# Design review: a nanobody against a DUF4304 domain-containing protein

The target is a DUF4304 domain-containing protein from Bacteroidota.

Target sequence: MDLTFEKRWRNLLKRMEQRFEAPVDLNGLVFLVGVQELGQHARAFKKDEKVNLMHIGICVLLLPYGYYRELGRDADGWPHFERDRELPPLTGKEQERLMKEALLDYFER

Starting nanobody, numbered sequentially along the chain: QLQLVESGGGLVQAGGSMRLSCAASRNIVEYIMGWHRQAPGKQRELVAKIFFFFPDYADSVKGRFTISRDNTKNTVYLQMNSLKVEDTAVYYCAASLPGSREIYWGQGTQVTVSS

Co-folded model of the target and the binder:
Amino acid sequence: MDLTFEKRWRNLLKRMEQRFEAPVDLNGLVFLVGVQELGQHARAFKKDEKVNLMHIGICVLLLPYGYYRELGRDADGWPHFERDRELPPLTGKEQERLMKEALLDYFER
Amino acid sequence: QLQLVESGGGLVQAGGSMRLSCAASRNIVEYIMGWHRQAPGKQRELVAKIFFFFPDYADSVKGRFTISRDNTKNTVYLQMNSLKVEDTAVYYCAASLPGSREIYWGQGTQVTVSS
């Protein structure tokens, strides 16, 4: 167990919970990355837009790892990505760890 | 082209459990994987879906059904507990990429819950 990793993760969660004055979990942070990268003003998102924001969040988080590259934005301002290579078949815990590492890298910059 | 093959269906008594499997012909890590069902005379409905590690469930099955995946076997599962007669249907595995209109479907597997 990497004690430094777990401390960084808990500190990130605490910081975000204070910022949003609400509980935050892994799903919420991925969604937040998607919303932040979209860059629109606060608004309600439709059900299909929320799925798209999760996808955007995952793509952005994995850009430094070489799995995706940016293609630019469409006319509505939504960013698009292309798969540069397939992710390996990760277990659920391995996917969770990868996403936590990517979130730490993203928010610690 | 993605191919999907369901298995694990059959007859089960109400209150019982059953696990469905869906084997995919290639890597499914980036797909939204799902289970739909269609009872006789009814429209096909979403039961559960999973994208990466984010599952989502229809209200009628929350707390009773669990979707999971084993990406090393390109397989998606639906664990069905506390089965009810109303769960009787043909269950279909589905896969799609985010933002795509193309949906890949399996052939379906019959689940029959007897009282």

All structures and effects on binding described here are computed estimates that have not been tested experimentally.

## 1. N27S

Introduced into CDR1 of the starting binder, N27S is a predicted setback for binding. The binder's Asn27 hydrogen-bonds to target Glu86 and the backbone of Leu87, whereas the serine design cannot be placed reliably. Serine may be too short to bridge both partners. The starting design remains the baseline.

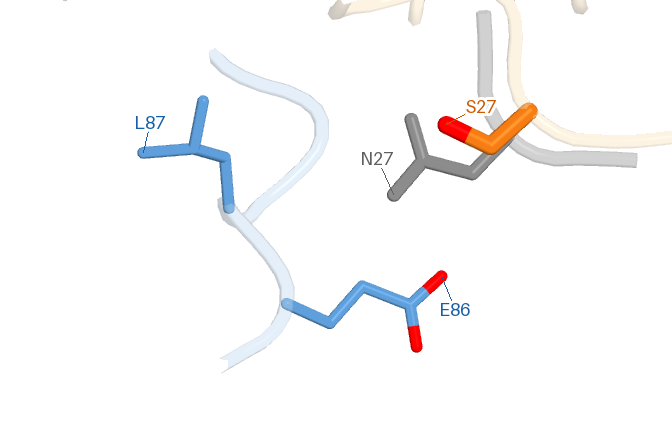
N27S beside target Glu86 and Leu87, with the old side chain gray, the new one orange and target residues blue. The close-ups each come from a single predicted structure, whose polar contacts are dashed; the description keeps to bonds found in a majority of the models.

## 2. F52K/F53L/F54L

Carrying F52K/F53L/F54L, the binder is predicted to be weaker than the baseline. In CDR2, Phe52 rests against target Ile58 and Leu87, Phe53 against Leu26, Gln95, Glu96 and Met99, and Phe54 against Asn27, Val30 and Met54. The variant has no dependable pose. A charged lysine on a nonpolar patch is a plausible cause, but its effect is not isolated. All three substitutions are dropped.

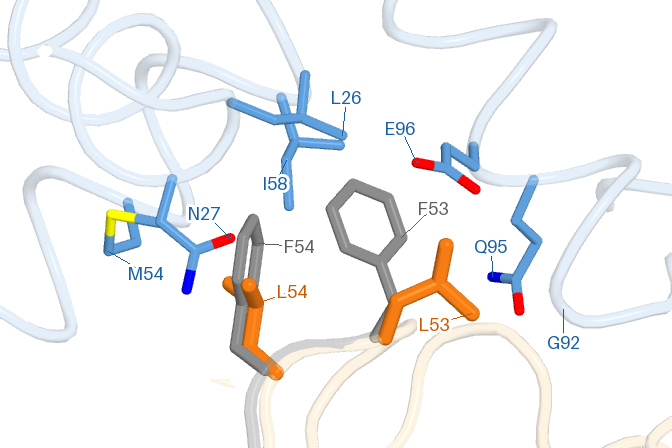
F53L and F54L laid onto the baseline pose, near target Leu26, Asn27, Met54 and Gln95.

## 3. G99E

When it comes to G99E, predicted binding gets better. Gly99 in CDR3 has no steady contact, while glutamate lies against target His55 and His80 and hydrogen-bonds to His80. Its reach and hydrogen-accepting carboxylate seem to suit these histidines, even though binder Arg26 now sits near the like-charged target Arg83. This design becomes the baseline.

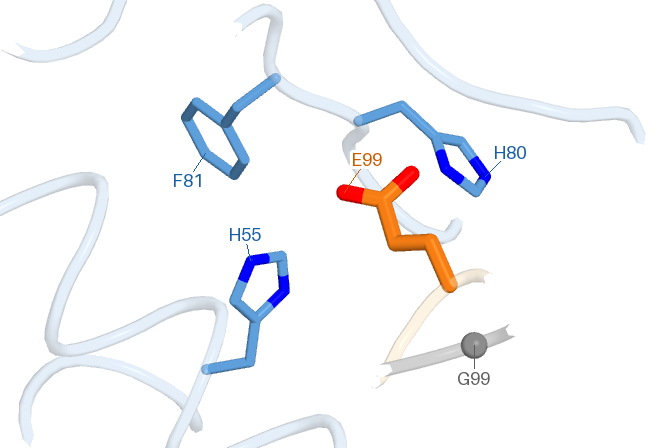
G99E with target His55, His80 and Phe81.

## 4. V29W

If V29W is applied, binding is expected to go down. Val29 in CDR1 touches target Leu87 and Pro89; tryptophan keeps Leu87 but trades Pro89 for Leu62 and Gln95. Binder Asn27 also loses target Glu86, and binder Phe53 loses target Gln95, suggesting that the large ring displaces its neighbors. Valine stays.

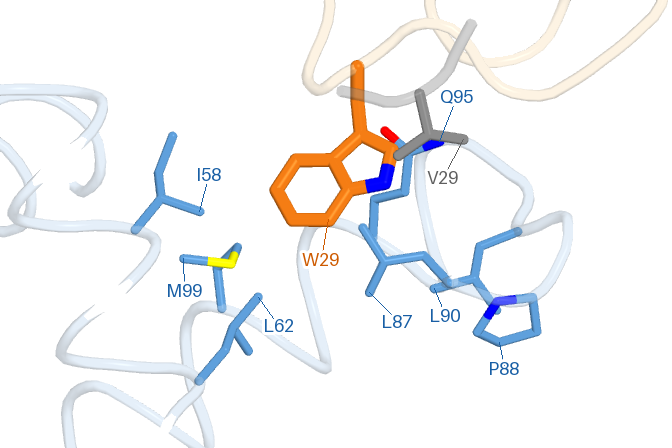
V29W among target Leu62, Leu87 and Gln95.

## 5. N27W/V29Q/K49M

With N27W/V29Q/K49M in place, the modeled binder underperforms the baseline. Gln29 hydrogen-bonds to target Gln95 and the backbone of Pro88 and Leu90, and Met49 in CDR2 settles against target Val51, which lysine only grazes. Trp27, however, touches target Glu86 and Leu87 without asparagine's hydrogen bonds, and binder Arg26 loses its salt bridge to Glu86. These losses may outweigh the gains, and the set is dropped.

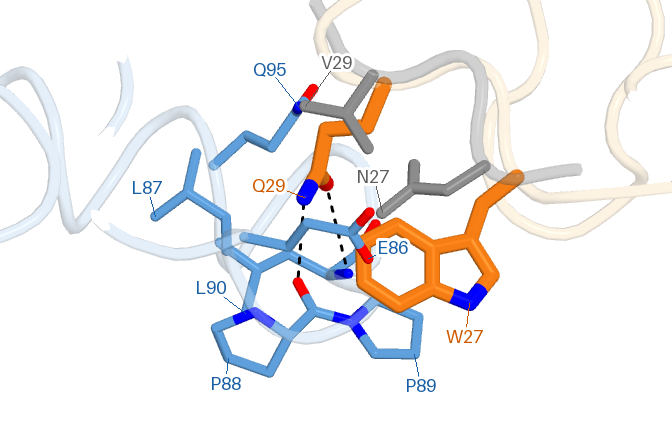
N27W and V29Q along target Glu86 to Leu90, with Gln95.

## 6. P55T/E99G/I103T

Introduced together, P55T/E99G/I103T is a neutral change for predicted binding. Binder positions 55 and 103 make no lasting contact before or after, while Gly99 gives up target His55 and His80. Binder Phe54 shifts from target Asn27 and Val30 to Val51. The contacts do not explain why undoing G99E has no net cost here. The baseline keeps Glu99.

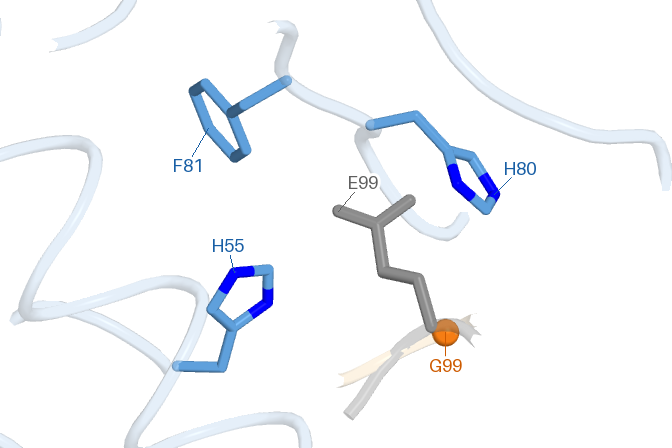
E99G with target His55, His80 and Phe81.

## 7. N27D/V29I/E99D

Carrying N27D/V29I/E99D, the binder is predicted to be far weaker than the baseline. No reliable pose emerges, so new contacts cannot be read. Asp27 would put a negative charge beside target Glu86, where asparagine can donate a hydrogen bond, and Asp99 may fall short of target His80. Neither effect is separated from the extra bulk of Ile29, and none of the three is kept.

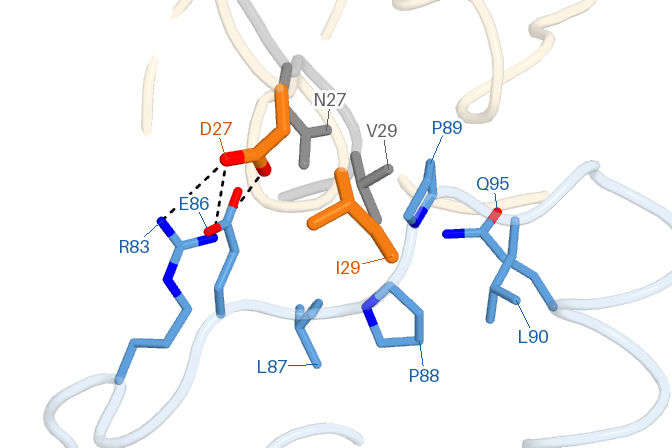
N27D and V29I near target Glu86, Leu87 and Pro89.

## 8. F52T/F54L/P98Q

As for F52T/F54L/P98Q, predicted binding gets much worse. The design removes the rings covering target Ile58, Leu87, Val30 and Met54, along with the CDR3 proline against target His55, and its placement is uncertain. As in design 2, losing both Phe52 and Phe54 may strip away too much nonpolar contact, though neither is tested alone. The baseline stands.

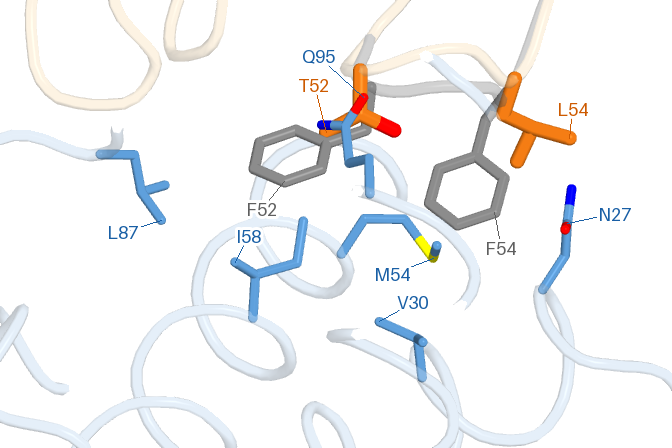
F52T and F54L laid onto the baseline pose, near target Val30, Met54, Ile58 and Leu87.

## 9. F51Y

If F51Y is applied, binding is expected to go up sharply. Tyrosine keeps this CDR2 ring against target His55 and Ile58 and adds a hydrogen bond to His55. Binder Glu99 gains one to the same histidine. The hydroxyl probably helps by satisfying a polar group without sacrificing packing. This design becomes the baseline.

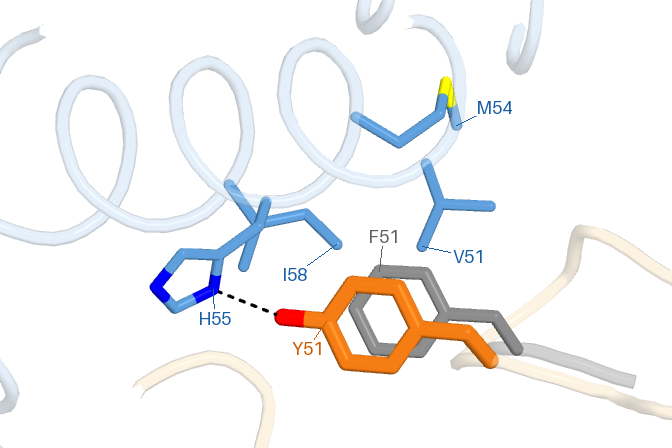
F51Y with target Val51, Met54, His55 and Ile58.

## 10. P98N

With P98N in place, the binder is predicted to underperform the baseline. Both residues lie against target His55, so the contacts do not account for the difference. Proline's rigidity may help hold CDR3 in shape, and it is retained.

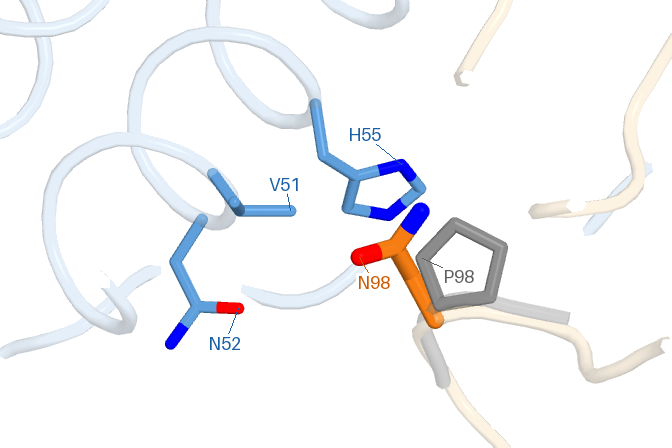
P98N near target Val51, Asn52 and His55.

## 11. E30W

Introduced into CDR1, E30W is a large setback for predicted binding. Glu30 forms a salt bridge with target Arg83 and hydrogen-bonds to Tyr68 and the Leu87 backbone. Tryptophan spreads onto target Leu62 and Tyr67 and hydrogen-bonds to Glu86, but forfeits that polar network, while binder Asn27 loses its hold on Glu86. Broader packing seems a poor replacement for matched charge. Glu30 stays.

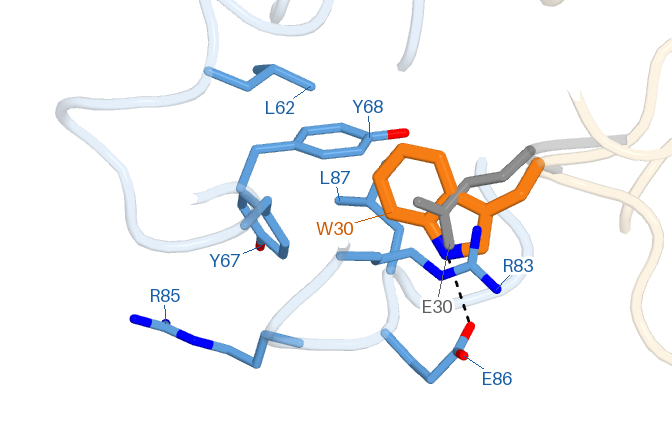
E30W among target Leu62, Tyr67, Tyr68, Arg83, Glu86 and Leu87.

## 12. L97Y

Carrying L97Y, the binder is predicted to be about as strong as the baseline. Leu97 in CDR3 leans on target Arg83, whereas tyrosine only brushes Arg83 and Tyr68. This contact appears to contribute little, and leucine is kept.

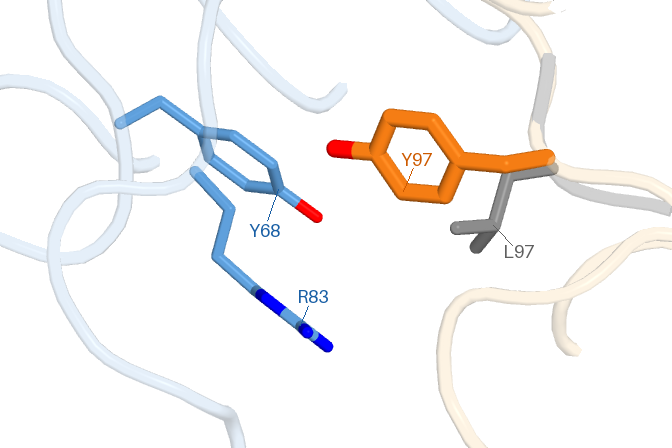
L97Y beside target Tyr68 and Arg83.

## 13. F53Y

When it comes to F53Y, modeled binding gets worse. Tyrosine retains target Gln95 and hydrogen-bonds to the backbone of Gly92, but loses phenylalanine's packing with Leu26, Glu96 and Met99. Accommodating the hydroxyl may pull the ring out of its seat. The substitution is dropped.

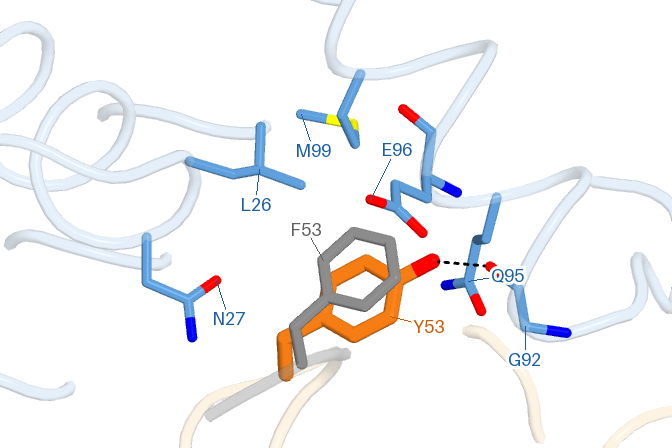
F53Y with target Leu26, Gly92, Gln95, Glu96 and Met99.

## 14. E30I

If E30I is applied, binding is expected to go down. Isoleucine still touches target Arg83 but cannot supply the salt bridge or the hydrogen bonds to Tyr68 and Leu87. Binder Asn27, Leu97 and Glu99 also lose some packing. Together with E30W, this points to the carboxylate as the useful feature, and Glu30 is retained.

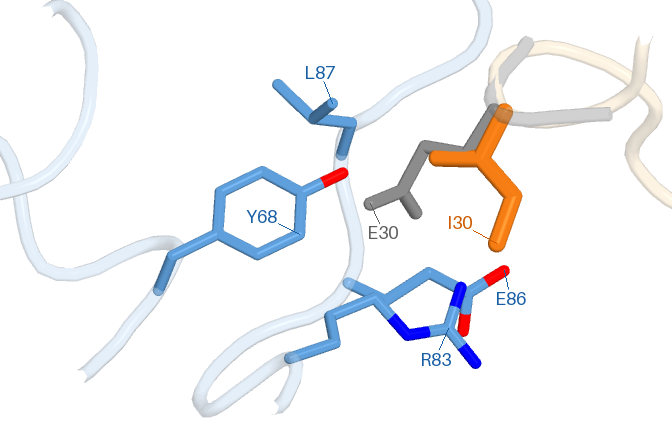
E30I with target Tyr68, Arg83, Glu86 and Leu87.

## 15. V29T/I32F/F53L

With V29T/I32F/F53L in place, the binder is predicted to outbind the baseline. Thr29, similar in size to valine, keeps target Leu87 and swaps Pro89 packing for a hydrogen bond to the Pro88 backbone. Phe32 in CDR1 rests on target Val51, which isoleucine scarcely reaches. Leu53 keeps target Gln95 and Glu96 and adds Gly92, leaving Leu26 and Met99. Binder Asn27 and Phe52 take over target Pro89 and Met99, respectively. No single substitution can be credited, and all three enter the baseline.

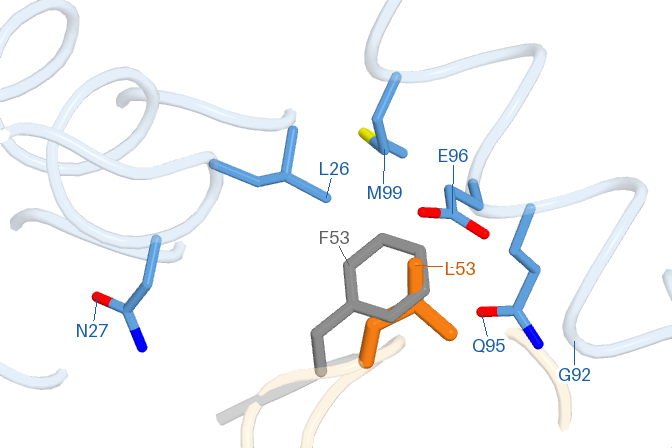
F53L with target Leu26, Gly92, Gln95, Glu96 and Met99.

## 16. F32M

Introduced into this baseline, F32M is neutral for predicted binding. Methionine covers target Val51 as phenylalanine does, suggesting that this nonpolar contact needs no aromatic ring. Added packing by binder Phe54 and Glu99 brings no clear benefit, and Phe32 stays.

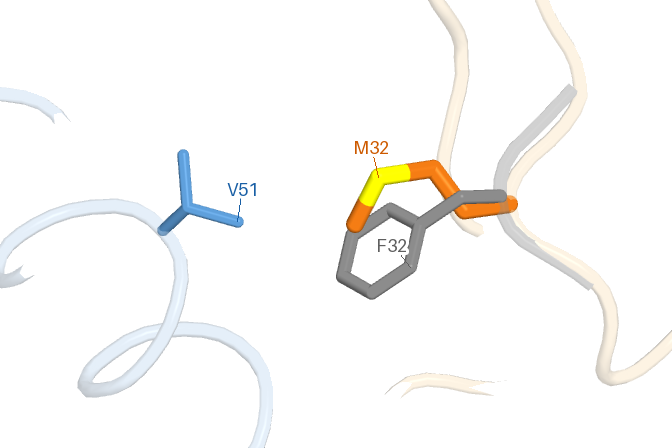
F32M beside target Val51.

## 17. P55I

Carrying P55I, the binder is predicted to be no different in strength from the baseline. Neither residue at this CDR2 position steadily engages the target. Nearby contacts rearrange and may cancel out: binder Leu53 gains target Leu26 and a backbone hydrogen bond to target Asn27, while binder residues 52 to 54 each lose some packing. Pro55 is kept.

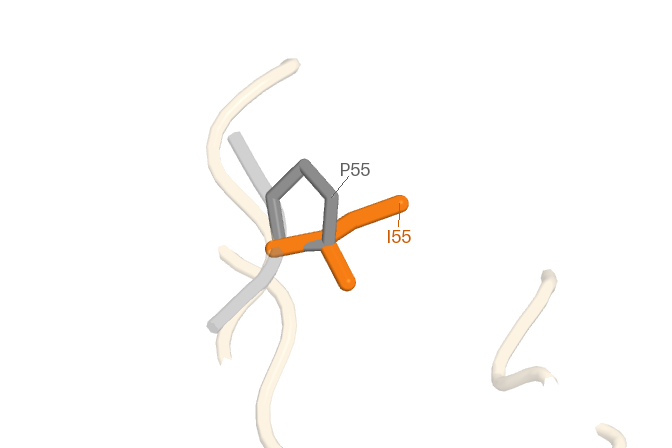
P55I, with no target residue close enough to be drawn.

## 18. L53Y

As for L53Y, predicted binding gets worse. Tyrosine keeps target Gln95 but exchanges Gly92 and Glu96 for Leu26 and Met99, and binder Phe52 loses Met99. Both Tyr53 designs lack the packing against target Glu96, suggesting that this longer side chain fits the site poorly. Leu53 stays.

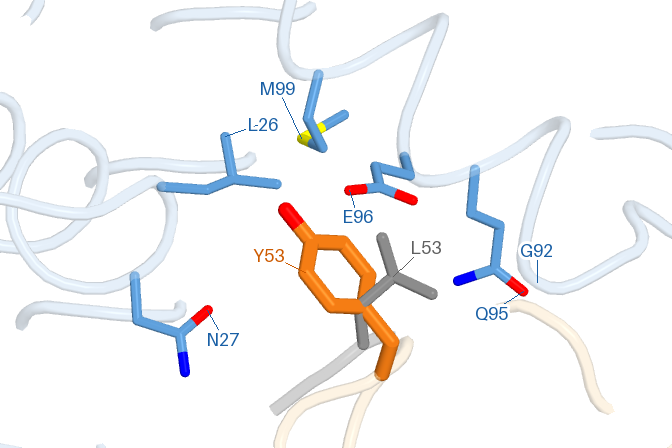
L53Y with target Leu26, Gly92, Gln95, Glu96 and Met99.

## The best design and what the target favors

Design 15 is the best overall, carrying V29T/I32F/F51Y/F53L/G99E relative to the start. It is predicted to bind far better than the starting nanobody, and its interface is modeled with confidence.

Final sequence: QLQLVESGGGLVQAGGSMRLSCAASRNITEYFMGWHRQAPGKQRELVAKIYFLFPDYADSVKGRFTISRDNTKNTVYLQMNSLKVEDTAVYYCAASLPESREIYWGQGTQVTVSS

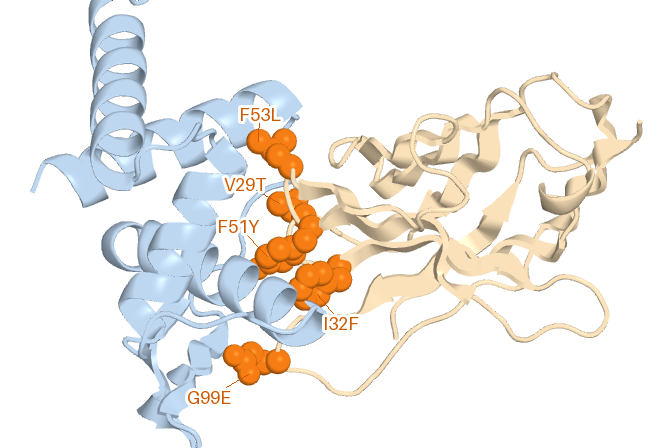
The whole final complex, with the target pale blue, the binder pale orange and side chains that differ from the start as orange spheres.

In CDR1, the predictions favor precise polar partners: Asn27 for target Glu86 and the Leu87 backbone, and Glu30 for target Arg83 and Tyr68. Binder position 29 suits a compact valine or threonine, and position 32 accepts phenylalanine or methionine against target Val51. Framework Asn71 contacts target Pro89 and Leu90, but its importance is untested.

Around target His55 and His80, the models favor hydrogen bonding from binder Tyr51 and Glu99, with Pro98 alongside. Tyr51 gives the largest predicted gain from one substitution; the case for Glu99 is less firm because its removal is neutral in one combination.

Over the nonpolar surface that includes target Val30, Met54, Ile58 and Leu87, the predictions favor keeping binder Phe52 and Phe54, though that evidence comes only from combined substitutions. Binder position 53 suits leucine or phenylalanine. The changes to avoid, by these predictions, are tyrosine at 53, tryptophan at 29, and replacements that sacrifice the hydrogen bonds or charge pairing at 27 and 30, even when they touch more of the target.